Scientist: The target is an FHA domain-containing protein from Thermoleophilia bacterium.

Target sequence: MHCTNCGHQNTEDANYCAKCGSYLVAESHTGTIAMPLPGVGRDPESHVPVEPSGGQGAALVIRSGGGRAGERFRINDKTTIGRSPSSDVFLDDITVSREHAVVYNDASSVRVEDRASLNGTFVNHERVEKCTLVHGDEIQIGKYKLTYLED

Starting minibinder: PPYEEVMGFLVVEDGRFFILLVDPNDREVTVAEGKYTEANRAELIALLRAAAKAEGGVDIKPMEDNFLTFRRPPQ

This is the structural model for those sequences.
Amino acid sequence: MHCTNCGHQNTEDANYCAKCGSYLVAESHTGTIAMPLPGVGRDPESHVPVEPSGGQGAALVIRSGGGRAGERFRINDKTTIGRSPSSDVFLDDITVSREHAVVYNDASSVRVEDRASLNGTFVNHERVEKCTLVHGDEIQIGKYKLTYLED
Amino acid sequence: PPYEEVMGFLVVEDGRFFILLVDPNDREVTVAEGKYTEANRAELIALLRAAAKAEGGVDIKPMEDNFLTFRRPPQ
């Protein structure tokens, strides 16, 4: 499968292009394409009984870094990001601080906060100390690029 | 050939510095390393930028003092 945005050859099971981060719909909705979100097909949430609430489908997806493109992390009330093995999003690279950033999901919004990292936390190419995330936001943490997604 | 985007970092760990370049294929190359002191920080930031230029980098973008991106032809 190749990316329709940049032409990069991706694996058949990739949800996002490893090079540019564009959504690669490998599996389709029956009928009309409703949303750009990739929640259908590869790991559908339909097998998990989840109470509807704000922020339930919030996730981070690695776009590039460490050969880990496509890895998905569900965002709960508090999701830690760092090089520490205890981090919820464990990014094992020297360009990432041990306690680099935290993502909070309070049911009405999701925000990222930098935790005094050495290399900074960037949202859409701008350094942030705190930033409310919206669907499709690109987050740069060390060499890793992630996309924030809402289902 | 299309240019590739390279990331450059000044990393400090355990009293040592590392100047790292990371290409789009996630290949990390240490181009300088040594003892770190706060007194040397400005010189090390300048060294990071010099490393980007030495790599033939164009469109050098300082994202932070210790983090930049640049473009170069694929090696």

All structures and binding outcomes here are computed rather than measured.

The first candidate is G8A, at a strand position in the binder with no steady target contact. What happens?

Colleague: Predicted binding is essentially unchanged, so the starting design remains the reference, our best so far. Ala8 makes no lasting contact either. The pose shifts, with binder Asp26 gaining a hydrogen bond to the target's Gly67 backbone and binder Met63 leaving target His125, changes that may offset each other.

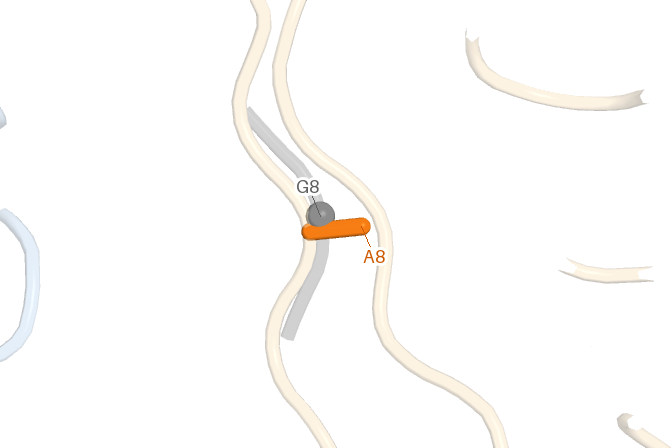
G8A, with no target residue near enough to draw; close-ups show old side chains in gray, new ones in orange and target residues in blue. Dashes in these pictures mark polar contacts in a single prediction; the discussion ignores those that don't recur across predictions.

Scientist: What about V29T with E64M? Val29 has no regular contact, while Glu64 lies against the target's Arg127 in a salt bridge.

Colleague: Predicted binding is much stronger, and this becomes the reference. Thr29 stays out of contact, while Met64 rests against target Asn119, Phe122 and Arg127. An uncharged residue may suit that partly aromatic patch, though neither substitution can be credited alone.

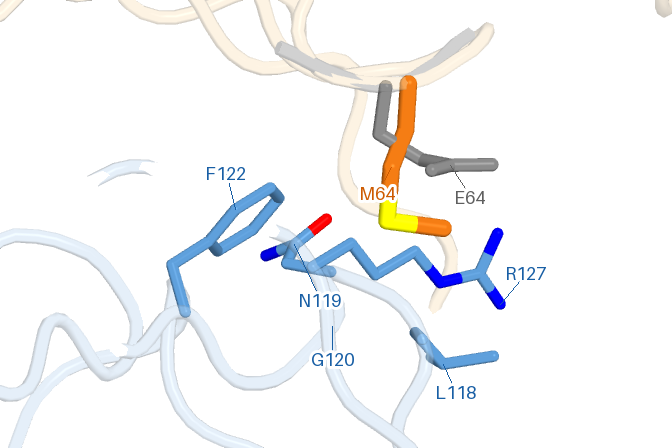
E64M with target Leu118, Asn119, Phe122 and Arg127.

Scientist: Binder Phe67 sits on a strand against the target's Phe122 and Gln140. How does F67S fare?

Colleague: It is expected to be a far weaker binder. Ser67 only grazes target Asn119, and binder Asn66 loses its hydrogen bond to the target's Leu118 backbone. Serine probably offers too little in exchange for the ring's packing.

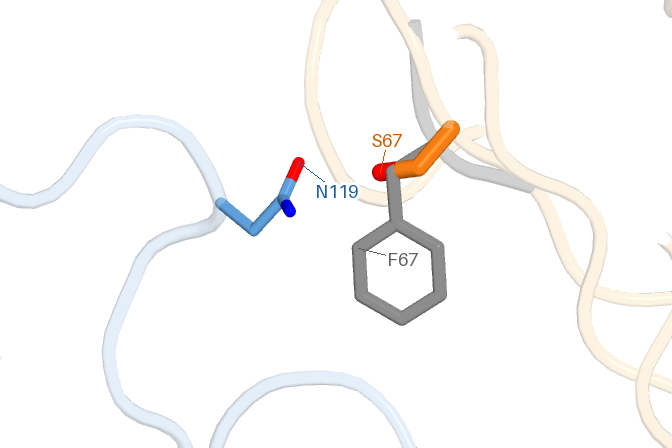
F67S near target Asn119, with the old binder overlaid on the new pose.

Scientist: And F67N, replacing that same ring?

Colleague: Predicted binding holds about level, and the reference keeps Phe67. Asn67 hydrogen-bonds to the target's Asn119 backbone, and binder Met7 gains contact with target Lys145. These additions may make up for the missing ring.

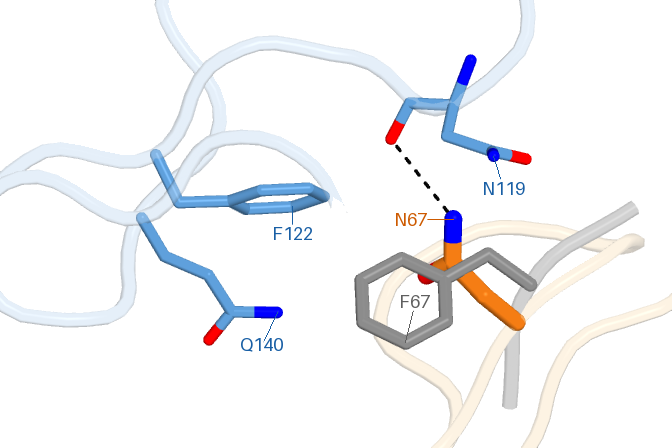
F67N with target Asn119, Phe122 and Gln140.

Scientist: What does V11I do? Val11, on the binder's first strand, touches the target's loop residues Ile94 and Thr95.

Colleague: It makes little difference to predicted binding and is not kept. Ile11 touches the same pair, while the pose shifts and binder Phe9 loses contact with target Lys143. The extra carbon seems tolerated without adding anything useful.

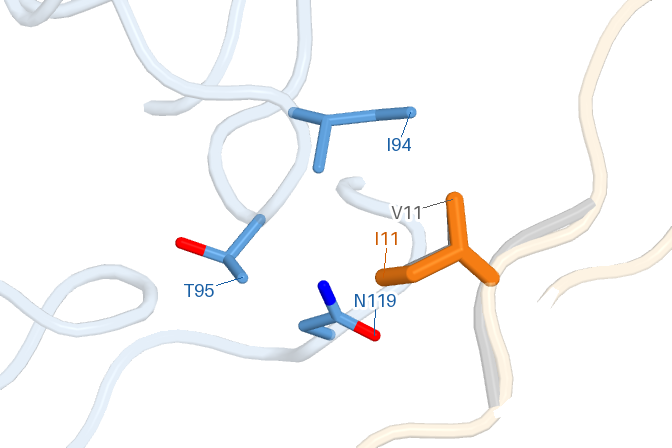
V11I with target Ile94, Thr95 and Asn119, the old binder overlaid on the new pose.

Scientist: Take E13N with E28L. Glu13 forms a salt bridge with target Arg83. Glu28 forms one with target Lys143, but also lies near the target's like-charged Asp93.

Colleague: The pair is predicted to destabilize the complex severely. No reliable binding arrangement emerges, so there are no new contacts to describe. Removing two salt bridges plausibly outweighs any relief from repulsion, but the two effects cannot be separated.

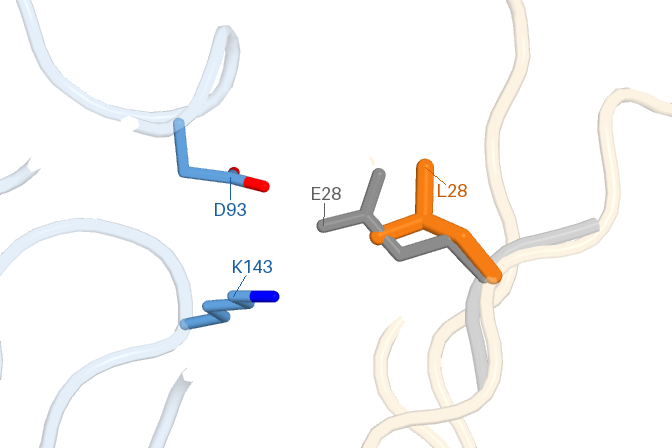
E28L with target Asp93 and Lys143, the variant overlaid on the earlier design's pose.

Scientist: How about F9Y with E13R? Phe9 nestles against the target's Thr95, Asn119, Gly142 and Lys143, and Glu13 pairs with its Arg83.

Colleague: Predicted binding is far weaker, again without a trustworthy pose. An arginine facing target Arg83 would turn attraction into repulsion, although the tyrosine's added hydroxyl could also contribute.

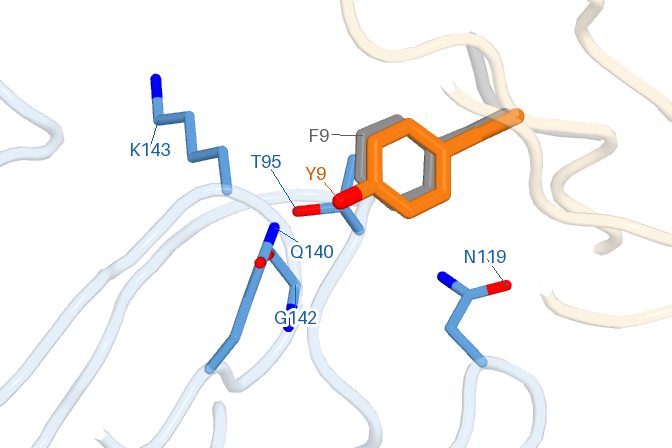
F9Y with target Thr95, Asn119, Gln140, Gly142 and Lys143.

Scientist: The reference's Met64 lies against target Asn119, Phe122 and Arg127. What comes of M64S?

Colleague: This candidate is expected to be a stronger binder and takes over as the reference. Ser64 merely brushes those three residues, the pose shifts, and binder Asn66 loses its hydrogen bonds to target Leu118 and Asn119. The contacts don't explain the gain, but methionine's bulk appears unnecessary.

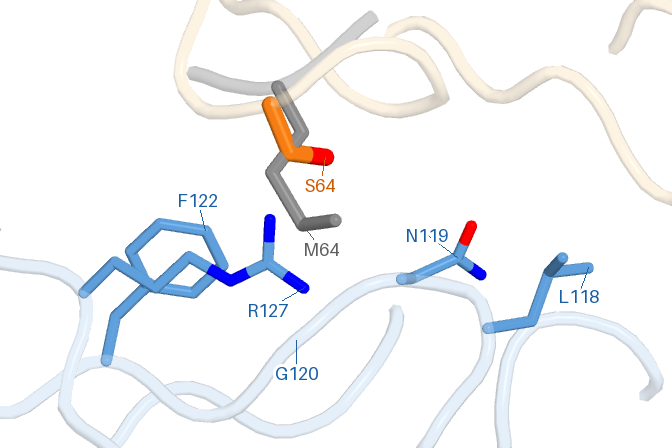
M64S with target Leu118, Asn119, Phe122 and Arg127.

Scientist: What about E13A alone, at the glutamate that pairs with target Arg83?

Colleague: Predicted binding is much weaker. Ala13 holds no steady contact. In the shifted pose, binder Val11 loses target Thr95, though binder Ser64 gains a hydrogen bond to the target's Asn119 backbone. This single substitution suggests the salt bridge is an anchor, consistent with both paired changes that removed it.

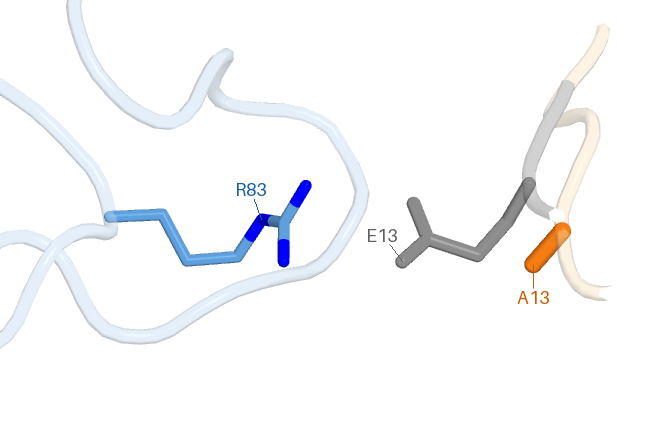
E13A with target Arg83.

Scientist: D26E with E28D exchanges two acids on one binder strand. Asp26 touches target Gly65 and Lys143, hydrogen-bonds to the target's Gly66 backbone, and salt-bridges to that lysine. Glu28 also pairs with the lysine, near target Asp93.

Colleague: The exchange is predicted to destabilize the complex greatly. The pose moves, and Glu26 hydrogen-bonds to the backbone of target Gly65 and Gly67 but loses Lys143. Asp28 keeps both the salt bridge and the nearby like charge. Side-chain length at 26 may matter, though both residues changed together.

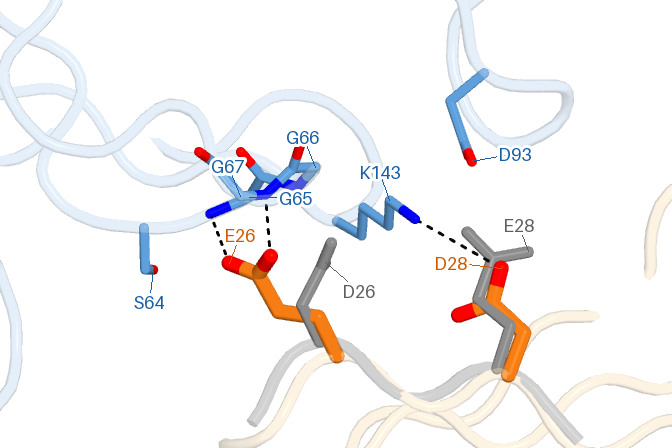
D26E and E28D with target Gly65, Gly66, Gly67, Asp93 and Lys143, the old binder overlaid on the new pose.

Scientist: Asn66, in a binder loop, now just rests against target Leu118. How does N66F do?

Colleague: It is predicted to stabilize the complex, making it the new reference. Phe66 also lies against Leu118, and as the pose adjusts, binder Ser64 gains a hydrogen bond to the target's Asn119 backbone. A nonpolar ring probably suits leucine better than an amide whose hydrogen bonds to the target were already gone.

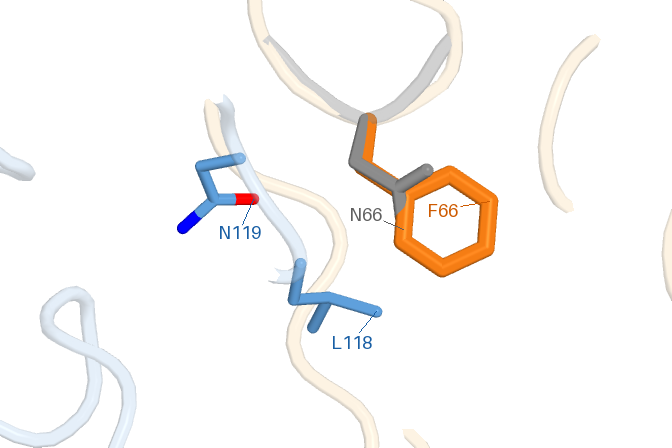
N66F with target Leu118 and Asn119, the old binder overlaid on the new pose.

Scientist: Consider F9Y with P24E. Phe9 still contacts target Thr95, Asn119, Gly142 and Lys143, while Pro24, in a loop, just skims target Lys19.

Colleague: Together they give much weaker predicted binding. Tyr9 keeps the first three contacts and hydrogen-bonds to the backbone of target Gly142 and Lys143, but no longer packs against that lysine. Glu24 finds no steady partner. The hydroxyl may fit poorly, or losing proline may loosen the loop; tyrosine is not tested alone.

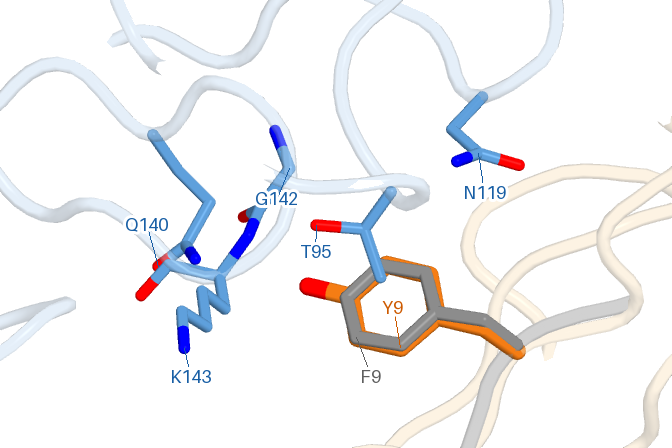
F9Y with target Thr95, Asn119, Gln140, Gly142 and Lys143.

Scientist: What does F67H do, where phenylalanine meets target Phe122 and Gln140?

Colleague: The candidate is expected to be a much weaker binder. His67 still touches Phe122 and hydrogen-bonds to Gln140, while the pose shifts and binder Ser64 settles against target Arg127. Those contacts don't account for the drop, and polarity alone can't either, since asparagine is tolerated in an earlier reference.

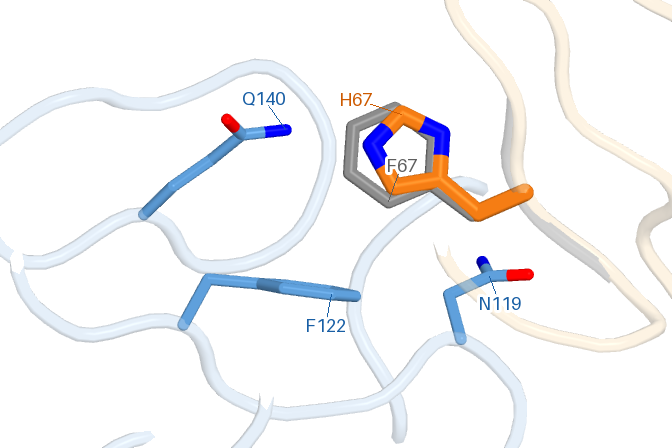
F67H with target Asn119, Phe122 and Gln140, the old binder overlaid on the new pose.

Scientist: And F67W, at that same site?

Colleague: Predicted binding is weaker. Trp67 retains both contacts, adds packing against target Asn119 and hydrogen-bonds to its backbone. Binder Ser64 loses its own bond to that backbone, so the larger ring may be competing with it.

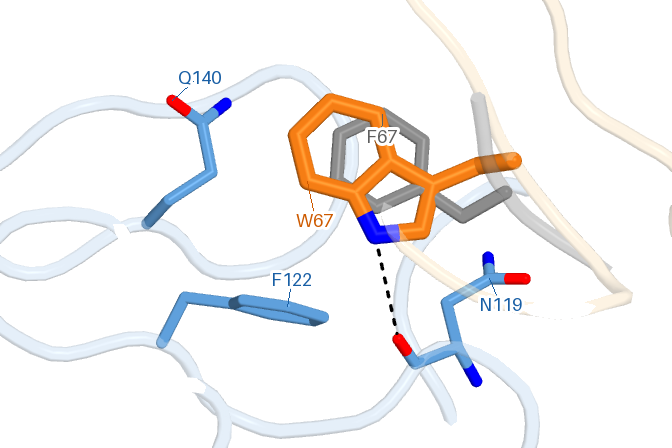
F67W with target Asn119, Phe122 and Gln140.

Scientist: How about D26N with M63Q? Asp26 engages the target's Gly65, Gly66 and Lys143, and Met63 lies against its Phe122 and His125.

Colleague: Here the complex is predicted to be far less stable. Asn26 retains only target Gly65, losing the salt bridge and backbone hydrogen bond, and Gln63 retains only target Phe122. The lost charge, the more polar residue at 63, or both could be responsible.

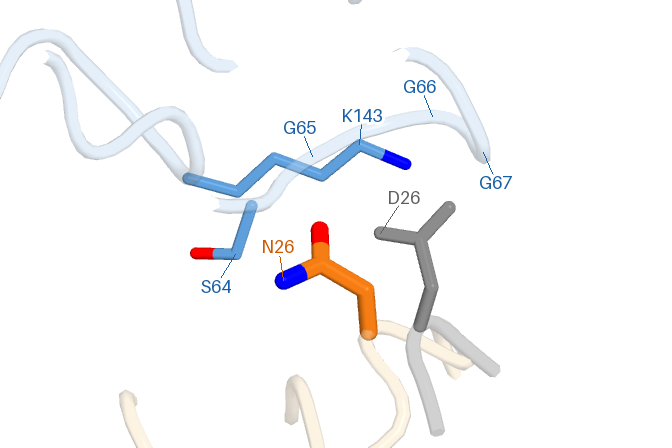
D26N with target Gly65, Gly66, Gly67 and Lys143.

Scientist: What about V11F, where valine sits against target Ile94 and Thr95?

Colleague: Predicted binding is much weaker. The pose shifts, and Phe11 touches Ile94 but not Thr95. With isoleucine tolerated, the likely reason is that a ring is too bulky here.

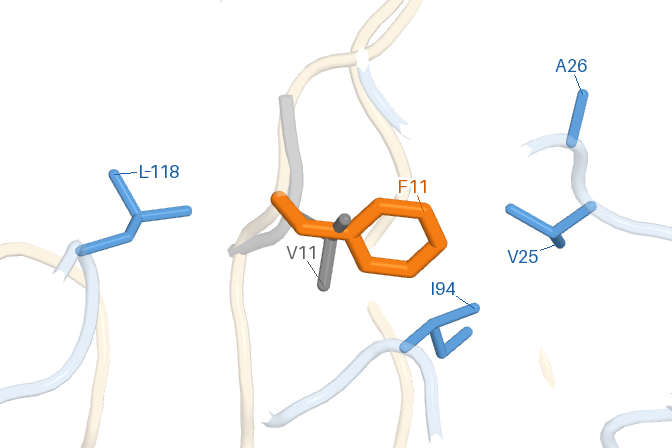
V11F with target Val25, Ala26, Ile94 and Leu118, the old binder overlaid on the new pose.

Scientist: Which design is best overall?

Colleague: The reference carrying V29T, serine at 64 (E64M, then M64S) and N66F. Its predicted binding is far stronger than the starting design's, and its modelled interface is confident.

Final sequence: PPYEEVMGFLVVEDGRFFILLVDPNDRETTVAEGKYTEANRAELIALLRAAAKAEGGVDIKPMSDFFLTFRRPPQ

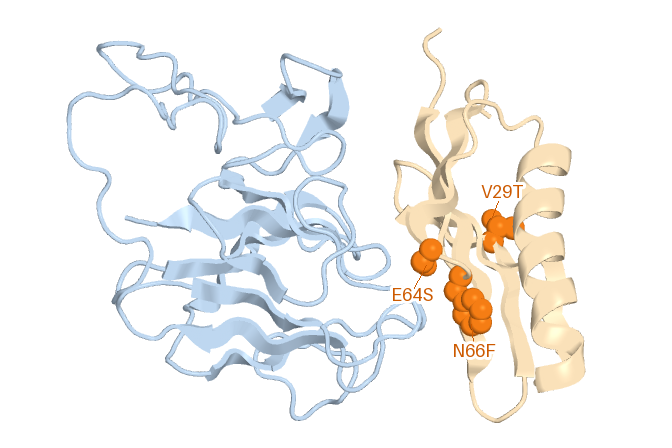
The final complex, with the target pale blue, the binder pale orange and side chains that differ from the start as orange spheres.

Scientist: So what does this target want from a binder?

Colleague: The predictions favor acids facing its basic loop residues: binder Glu13 at target Arg83, and binder Asp26 and Glu28 at target Lys143. Only Glu13 is tested alone.

They also favor nonpolar packing, with binder Phe9 against target Thr95, Asn119, Gly142 and Lys143, valine or isoleucine at 11 against target Ile94 and Thr95, and binder Phe66 on target Leu118. Binder Met63 and Phe67 share target Phe122, and a small serine at 64 hydrogen-bonds to the target's Asn119 backbone.

They argue against removing the charge at binder position 13, a bulky ring at 11, and serine, histidine or tryptophan at 67, where only asparagine matches phenylalanine. Paired substitutions also suggest caution with tyrosine at 9 and with changes at 24, 26, 28 or 63.